User: The target is a bacterial ArsR family transcriptional regulator: MNKLTEVFKALSDRNRLRIVLALTKYDELCACQLTELIQVTSATASRHMGVLISAKIVESRKDGRWVFYRLCKEQSDLNALIHWVELQLRNDSAAKLDEKDLAKITSIDPEELCREQRGAKCCS
The starting design is a 63-residue minibinder: SRAAKREVKRAFREVLRAVGANEILGPNADDPDSDDFLIAAATSPNPANRELYRLYKALWDAL

The predicted pose of the binder on its target:
Amino acid sequence: MNKLTEVFKALSDRNRLRIVLALTKYDELCACQLTELIQVTSATASRHMGVLISAKIVESRKDGRWVFYRLCKEQSDLNALIHWVELQLRNDSAAKLDEKDLAKITSIDPEELCREQRGAKCCS
Amino acid sequence: SRAAKREVKRAFREVLRAVGANEILGPNADDPDSDDFLIAAATSPNPANRELYRLYKALWDAL
Repeated sequence: MNKLTEVFKALSDRNRLRIVLALTKYDELCACQLTELIQVTSATASRHMGVLISAKIVESRKDGRWVFYRLCKEQSDLNALIHWVELQLRNDSAAKLDEKDLAKITSIDPEELCREQRGAKCCS
Repeated sequence: SRAAKREVKRAFREVLRAVGANEILGPNADDPDSDDFLIAAATSPNPANRELYRLYKALWDAL
């Protein structure tokens, strides 16, 4: 029950909702793809992923230097809540833009995308 | 506990704000003591909203 409170808190952020919705559309996404989608600093994106992992909404796996994220699908209460979020945002204009952006982002070779992001870190 | 129940209600309201569920939130969304959004979810013609309320209610009753 404390877990469901943490889930509600984790979903009470617009960027975390964007991440969750993206992961309903694609089975796995890498850290670079999610960072590109939500257009925040890498530190901010990492913090959001940490909150979602701590709430058991998202799990990660490493493959060499790659980090991949996916929804945890093992709990029926969580699945019902995620389905509800999906339905609420079905016609949301920002969610539709994200879906469009995500189609472009996932068409890019993940290795190329991550390389481009590291090359862009000269502006701090 | 009373504090835990307040936290759950606040967290539920914040999810509704984040998704933009304005039909459930209602005009008193900014009042921390309002329960209008709970009634709206529980009696919603949309079965997904009613299912969300059941999740909230189960958590509330366990506290």
Where does it sit?

Reply: All structures and outcomes here are computed, with none measured experimentally. Binder helices 1 and 3 cover a largely hydrophobic patch formed by the target's Leu4, Phe8, Leu11, Leu17 and Trp84. Around it lie polar target residues, including Lys9, Ser12, Asp77 and Gln88. Each design is compared with its parent, the best design up to that point.

User: Binder Val15, in helix 1, touches target Phe8 and Leu11 and makes a backbone hydrogen bond to Ser12. How would you describe the impact of V15F on binding?

Reply: Strongly positive, by prediction. Phe15 keeps those contacts and also reaches target Leu81, Trp84 and Val85, probably filling hydrophobic space that valine leaves open. Target Phe8 also trades contact with binder Ala11 for Val8. This design becomes the parent.

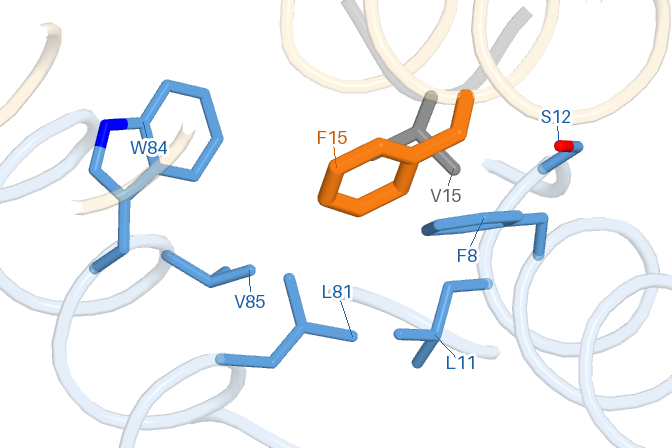
V15F, with the old side chain in gray, the new one in orange, and target Phe8, Leu11, Leu81, Trp84 and Val85 in blue. These views use one predicted model apiece and draw its polar contacts as dashes; the description keeps to bonds found in a majority of the models.

User: Binder Phe15 now spans target Phe8 and Trp84. Would the design bind better or worse after F15L?

Reply: Neither; it is predicted to be similar. Leucine gives up target Leu81 and Val85 but retains Phe8, Leu11 and Trp84, suggesting that a hydrophobic side chain long enough to reach Trp84 is sufficient. The parent keeps Phe15.

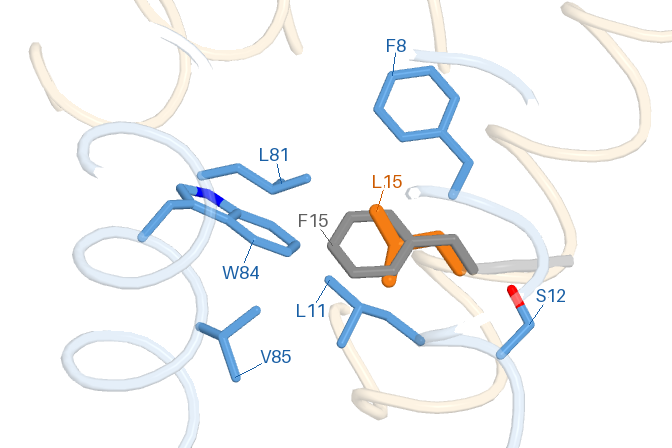
F15L beside target Phe8, Leu11, Leu81, Trp84 and Val85.

User: Assume F15R is introduced at that same hydrophobic contact. Is binding predicted to drop?

Reply: Yes, it is predicted to drop steeply. The binder has no reliable placement, so there are no new contacts to interpret. The likely cost is burying a charge among nonpolar side chains. Phe15 stays.

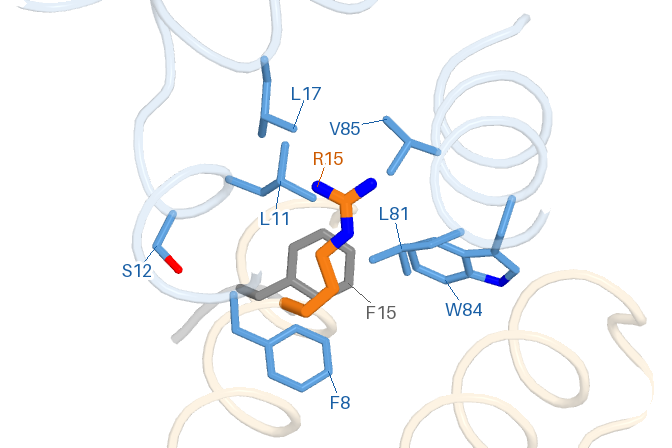
F15R laid onto the parent's pose, with target Phe8, Leu11, Leu17 and Trp84.

User: Binder Leu55, in helix 3, lies against target Asp77 and Leu81. What happens if we go with L55F?

Reply: Predicted binding is roughly unchanged. The ring adds contacts with target Leu4, Phe8 and Leu78, but touching more residues brings no evident benefit here. Leu55 stays.

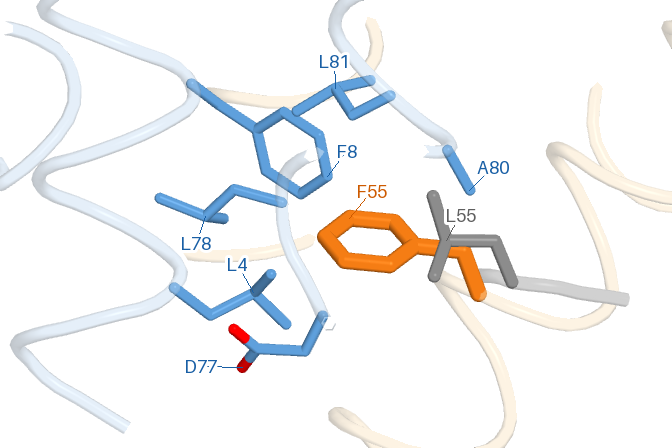
L55F among target Leu4, Phe8, Asp77, Leu78 and Leu81.

User: Binder Glu14, in helix 1, only grazes target Ser12. Should E14D be considered a downgrade from the parent?

Reply: No, it is a predicted upgrade. Aspartate keeps the negative charge on a shorter side chain and has the same marginal contact with target Ser12, so the contacts don't explain the gain. The parent now carries V15F and E14D.

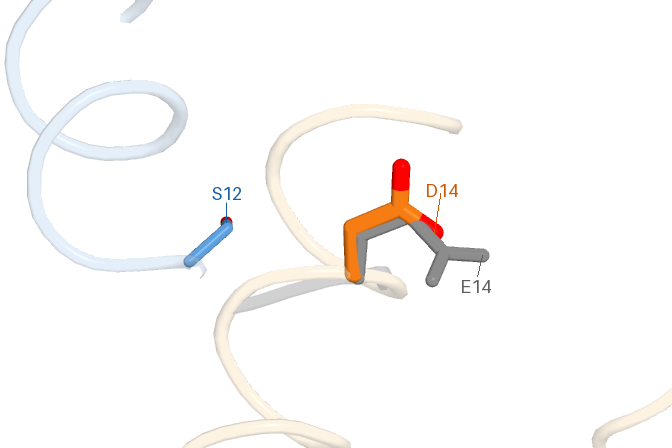
E14D next to target Ser12.

User: In this parent, binder Leu55 still touches target Asp77 and Leu81. What impact does L55F have now?

Reply: A negative one, according to the prediction. The ring again adds target Leu4 and Phe8, though not Leu78. The contacts give no clear reason for the different outcome, but the mutation helps neither parent and is left out.

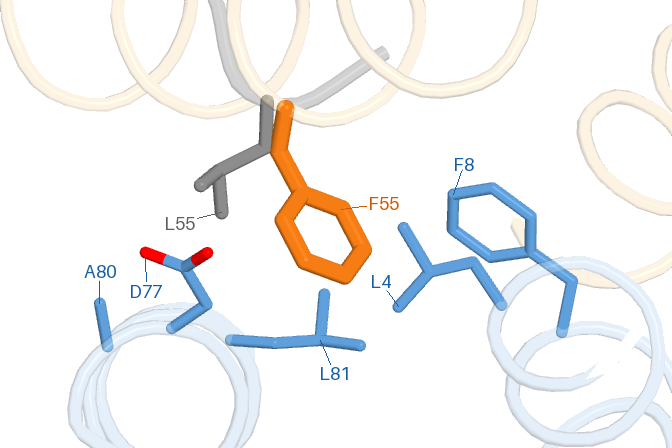
L55F in the design carrying Asp14, with target Leu4, Phe8, Asp77 and Leu81.

User: Would binding be better or worse after L55R, which replaces the same leucine beside target Asp77?

Reply: Neither; it is expected to be similar. Arg55 forms a salt bridge with target Asp77 and touches Ala80 instead of Leu81, while binder Leu59 loses target Thr5. The charge pair may simply offset the lost packing. The parent is unchanged.

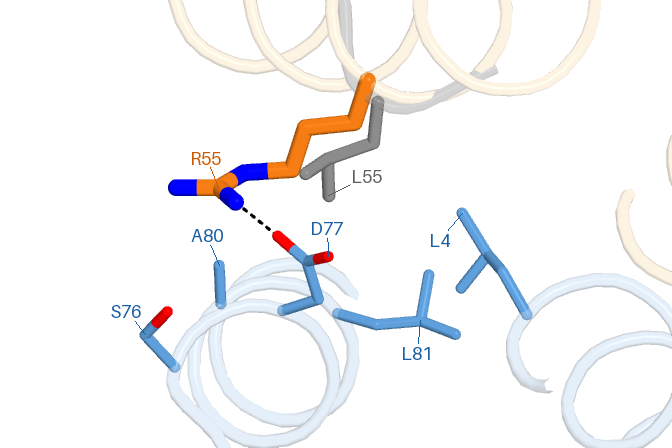
L55R near target Asp77, Ala80 and Leu81.

User: Assume L55W goes into that spot by target Asp77 and Leu81. Does predicted binding drop?

Reply: No, it is predicted to stay about level. Trp55 contacts target Leu4, Phe8, Ala80 and Leu81 and hydrogen-bonds to the backbone of Asp77, while several contacts shift elsewhere. The position seems to accommodate varied side chains without rewarding extra bulk. Leu55 remains.

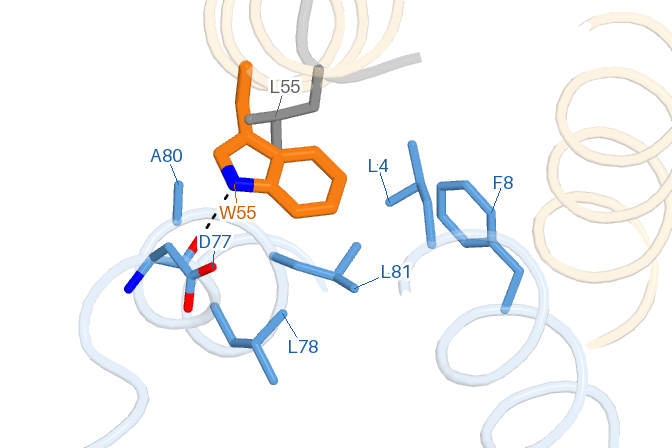
L55W with target Leu4, Phe8, Asp77, Ala80 and Leu81.

User: Binder Phe12, in helix 1, rests against target Phe8. What happens with F12Q?

Reply: Predicted binding gets much weaker. Gln12 still touches target Phe8, as binder Tyr56 now does, but a polar amide is probably a poor substitute for packing between aromatic rings. A contact can persist while its quality falls. Phe12 is retained.

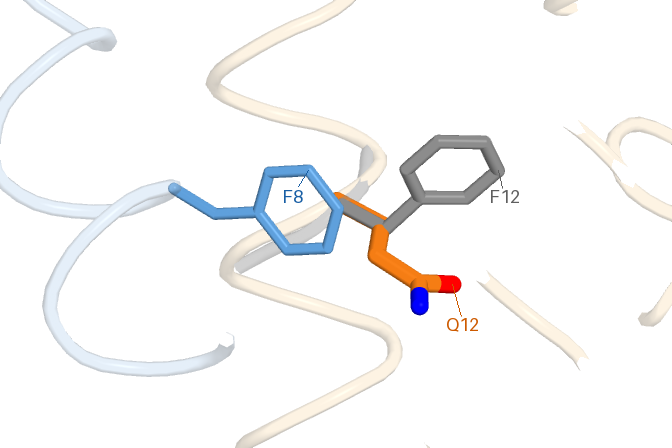
F12Q beside target Phe8.

User: Binder Leu59, in helix 3, touches target Asn2, Leu4 and Thr5. Is L59H a downgrade?

Reply: No, it is computed to be an upgrade. His59 loses target Thr5 but stays against Asn2 and Leu4, adding a hydrogen bond to Asn2. A ring that can both pack and hydrogen-bond plausibly suits this partly polar edge. Binder Glu7 and Ala11 also pick up target Thr5 and Phe8, respectively. L59H joins V15F and E14D in the parent.

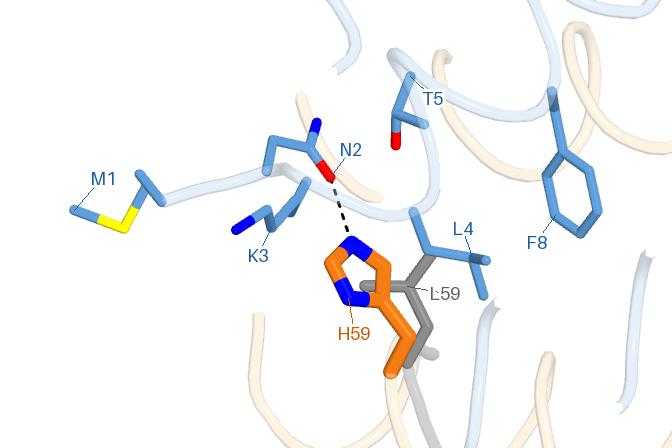
L59H near target Asn2, Leu4 and Thr5.

User: Binder Gly20, in a loop, just brushes target Gln88. How would you describe the impact of G20D?

Reply: Negligible, as modelled. Asp20 gains a salt bridge with target Arg14 and a backbone hydrogen bond to Gln88, but sits near the like charge of target Asp92. Binder Leu16 and Ala21 also lose target Trp84, and binder Val19 loses target Leu89. Gains and losses may cancel, and Gly20 stays.

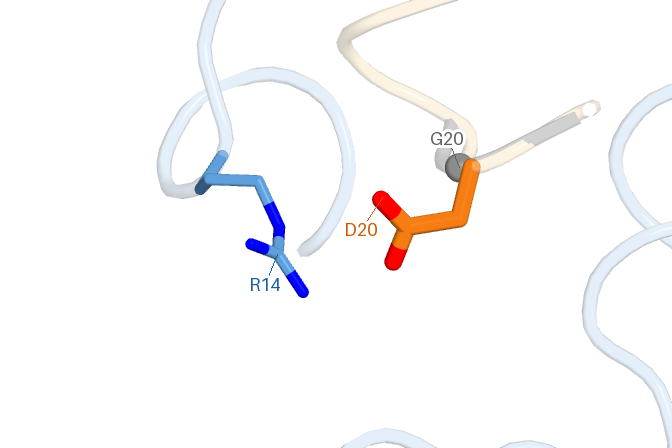
G20D alongside target Arg14.

User: Binder Phe15 still nestles among target Phe8, Leu11, Leu81, Trp84 and Val85. Is binding better or worse after F15K?

Reply: Far worse, by prediction, with no dependable bound arrangement. As with arginine, the long side chain probably cannot make up for placing a charge in a hydrophobic pocket. The parent keeps Phe15.

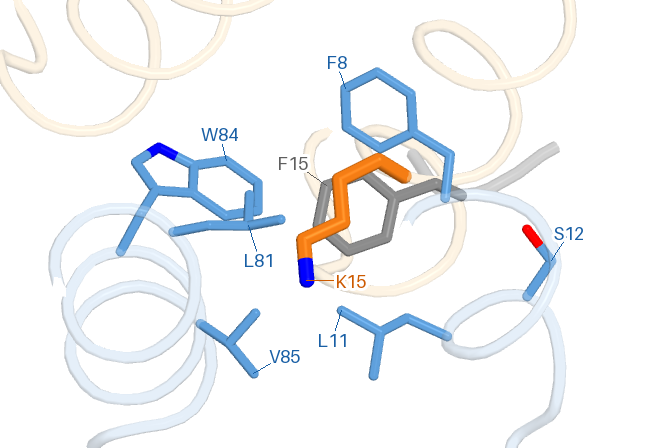
F15K laid onto the parent's pose, with target Phe8, Leu11, Leu81, Trp84 and Val85.

User: Binder Leu16, in helix 1, leans on target Trp84. Assuming L16E is introduced, is binding expected to drop?

Reply: Yes, it is expected to drop sharply. Glu16 makes no lasting contact with the target, and new contacts from binder Ala21, Ile24 and Tyr56 don't compensate. The carboxylate probably prefers water to the tryptophan surface that leucine covers. Leu16 stays.

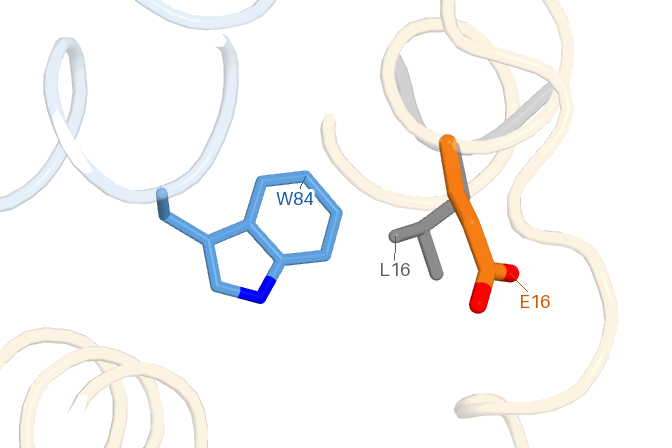
L16E beside target Trp84.

User: Binder Leu52 meets target Trp84 from helix 3. What happens if we go with L52R?

Reply: Modelled binding becomes much weaker. Arg52 still touches target Trp84 and adds a hydrogen bond to Gln88, while binder Val19 loses target Leu89. That bond likely fails to repay the cost of bringing a charge into hydrophobic packing. Leu52 is kept.

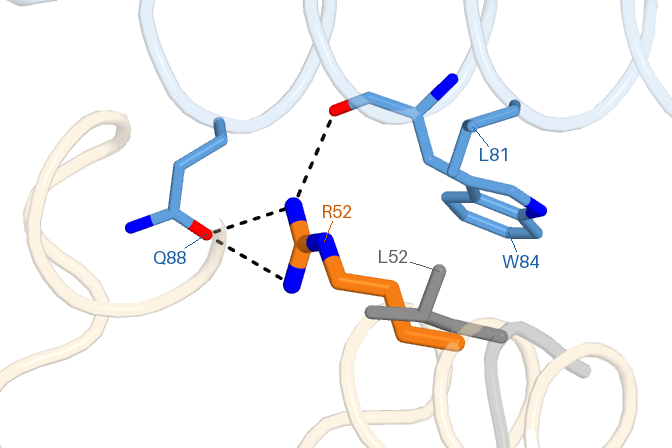
L52R with target Leu81, Trp84 and Gln88.

User: Binder Val19, in helix 1, contacts target Leu17, Trp84, Gln88 and Leu89. Should V19Y count as a downgrade?

Reply: Yes, a predicted downgrade. Tyr19 lies against target Leu11, Leu17, Trp84, Val85 and Leu89, hydrogen-bonds to Leu11's backbone and makes a backbone hydrogen bond to Gln88. These contacts don't explain the decline, though the large ring may crowd a space suited to valine. Val19 remains.

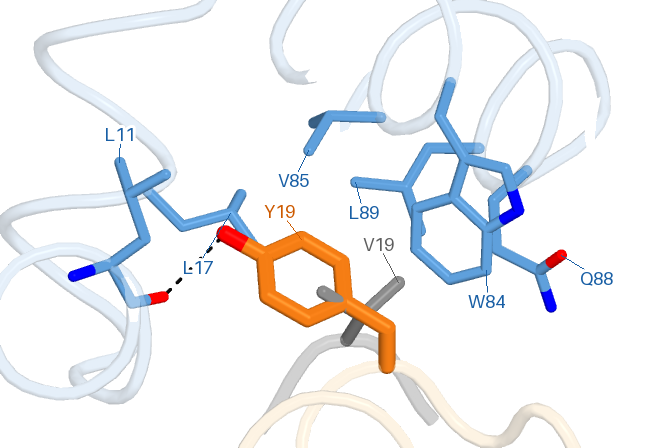
V19Y among target Leu11, Leu17, Trp84, Val85, Gln88 and Leu89.

User: Binder Ala18, in helix 1, touches target Ser12. Would the design bind better or worse after A18Q?

Reply: Neither; predicted binding is about the same. Gln18 keeps target Ser12 and reaches Asp13, but extra contact with this polar loop seems to add little. The parent keeps Ala18.

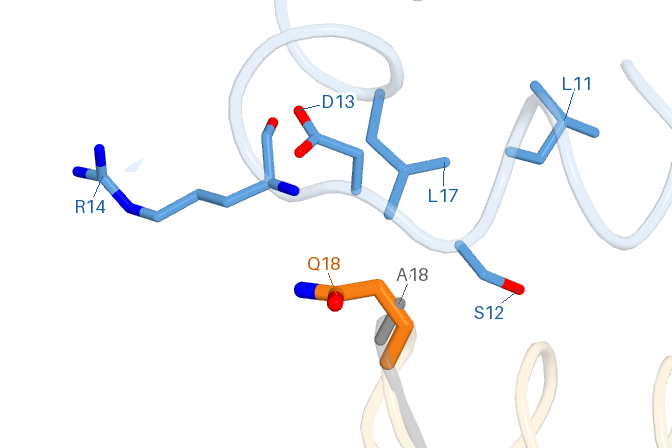
A18Q next to target Ser12, Asp13 and Arg14.

User: Which design is best overall?

Reply: The one carrying E14D, V15F and L59H, which is predicted to bind far better than the start. Its sequence is: SRAAKREVKRAFRDFLRAVGANEILGPNADDPDSDDFLIAAATSPNPANRELYRLYKAHWDAL

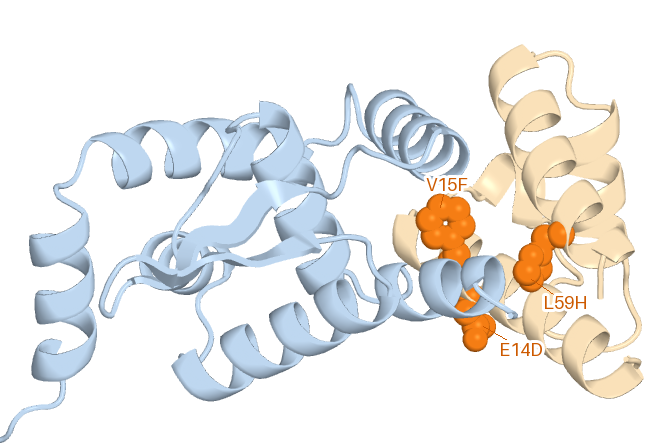
The whole final complex, with the target in pale blue, the binder in pale orange, and binder Asp14, Phe15 and His59 as orange spheres.

User: What does this target want from a binder?

Reply: The predictions favor hydrophobic cover over target Phe8 and Trp84. Binder position 15 does best with a nonpolar side chain that reaches both, either phenylalanine or leucine. Around it, binder Phe12 supplies a ring against target Phe8, while binder Leu16, Leu52 and the compact Val19 surround target Trp84.

At the edges, they favor histidine at binder position 59, within hydrogen-bonding reach of target Asn2, and aspartate at 14, for unclear reasons. Binder positions 18, 20 and 55 tolerate some change but gain nothing from the larger residues tried.

They disfavor arginine or lysine at binder position 15, glutamate at 16, arginine at 52, glutamine at 12 and, less severely, tyrosine at 19. Matching the nonpolar character of the central patch appears to matter more than adding contacts or hydrogen bonds.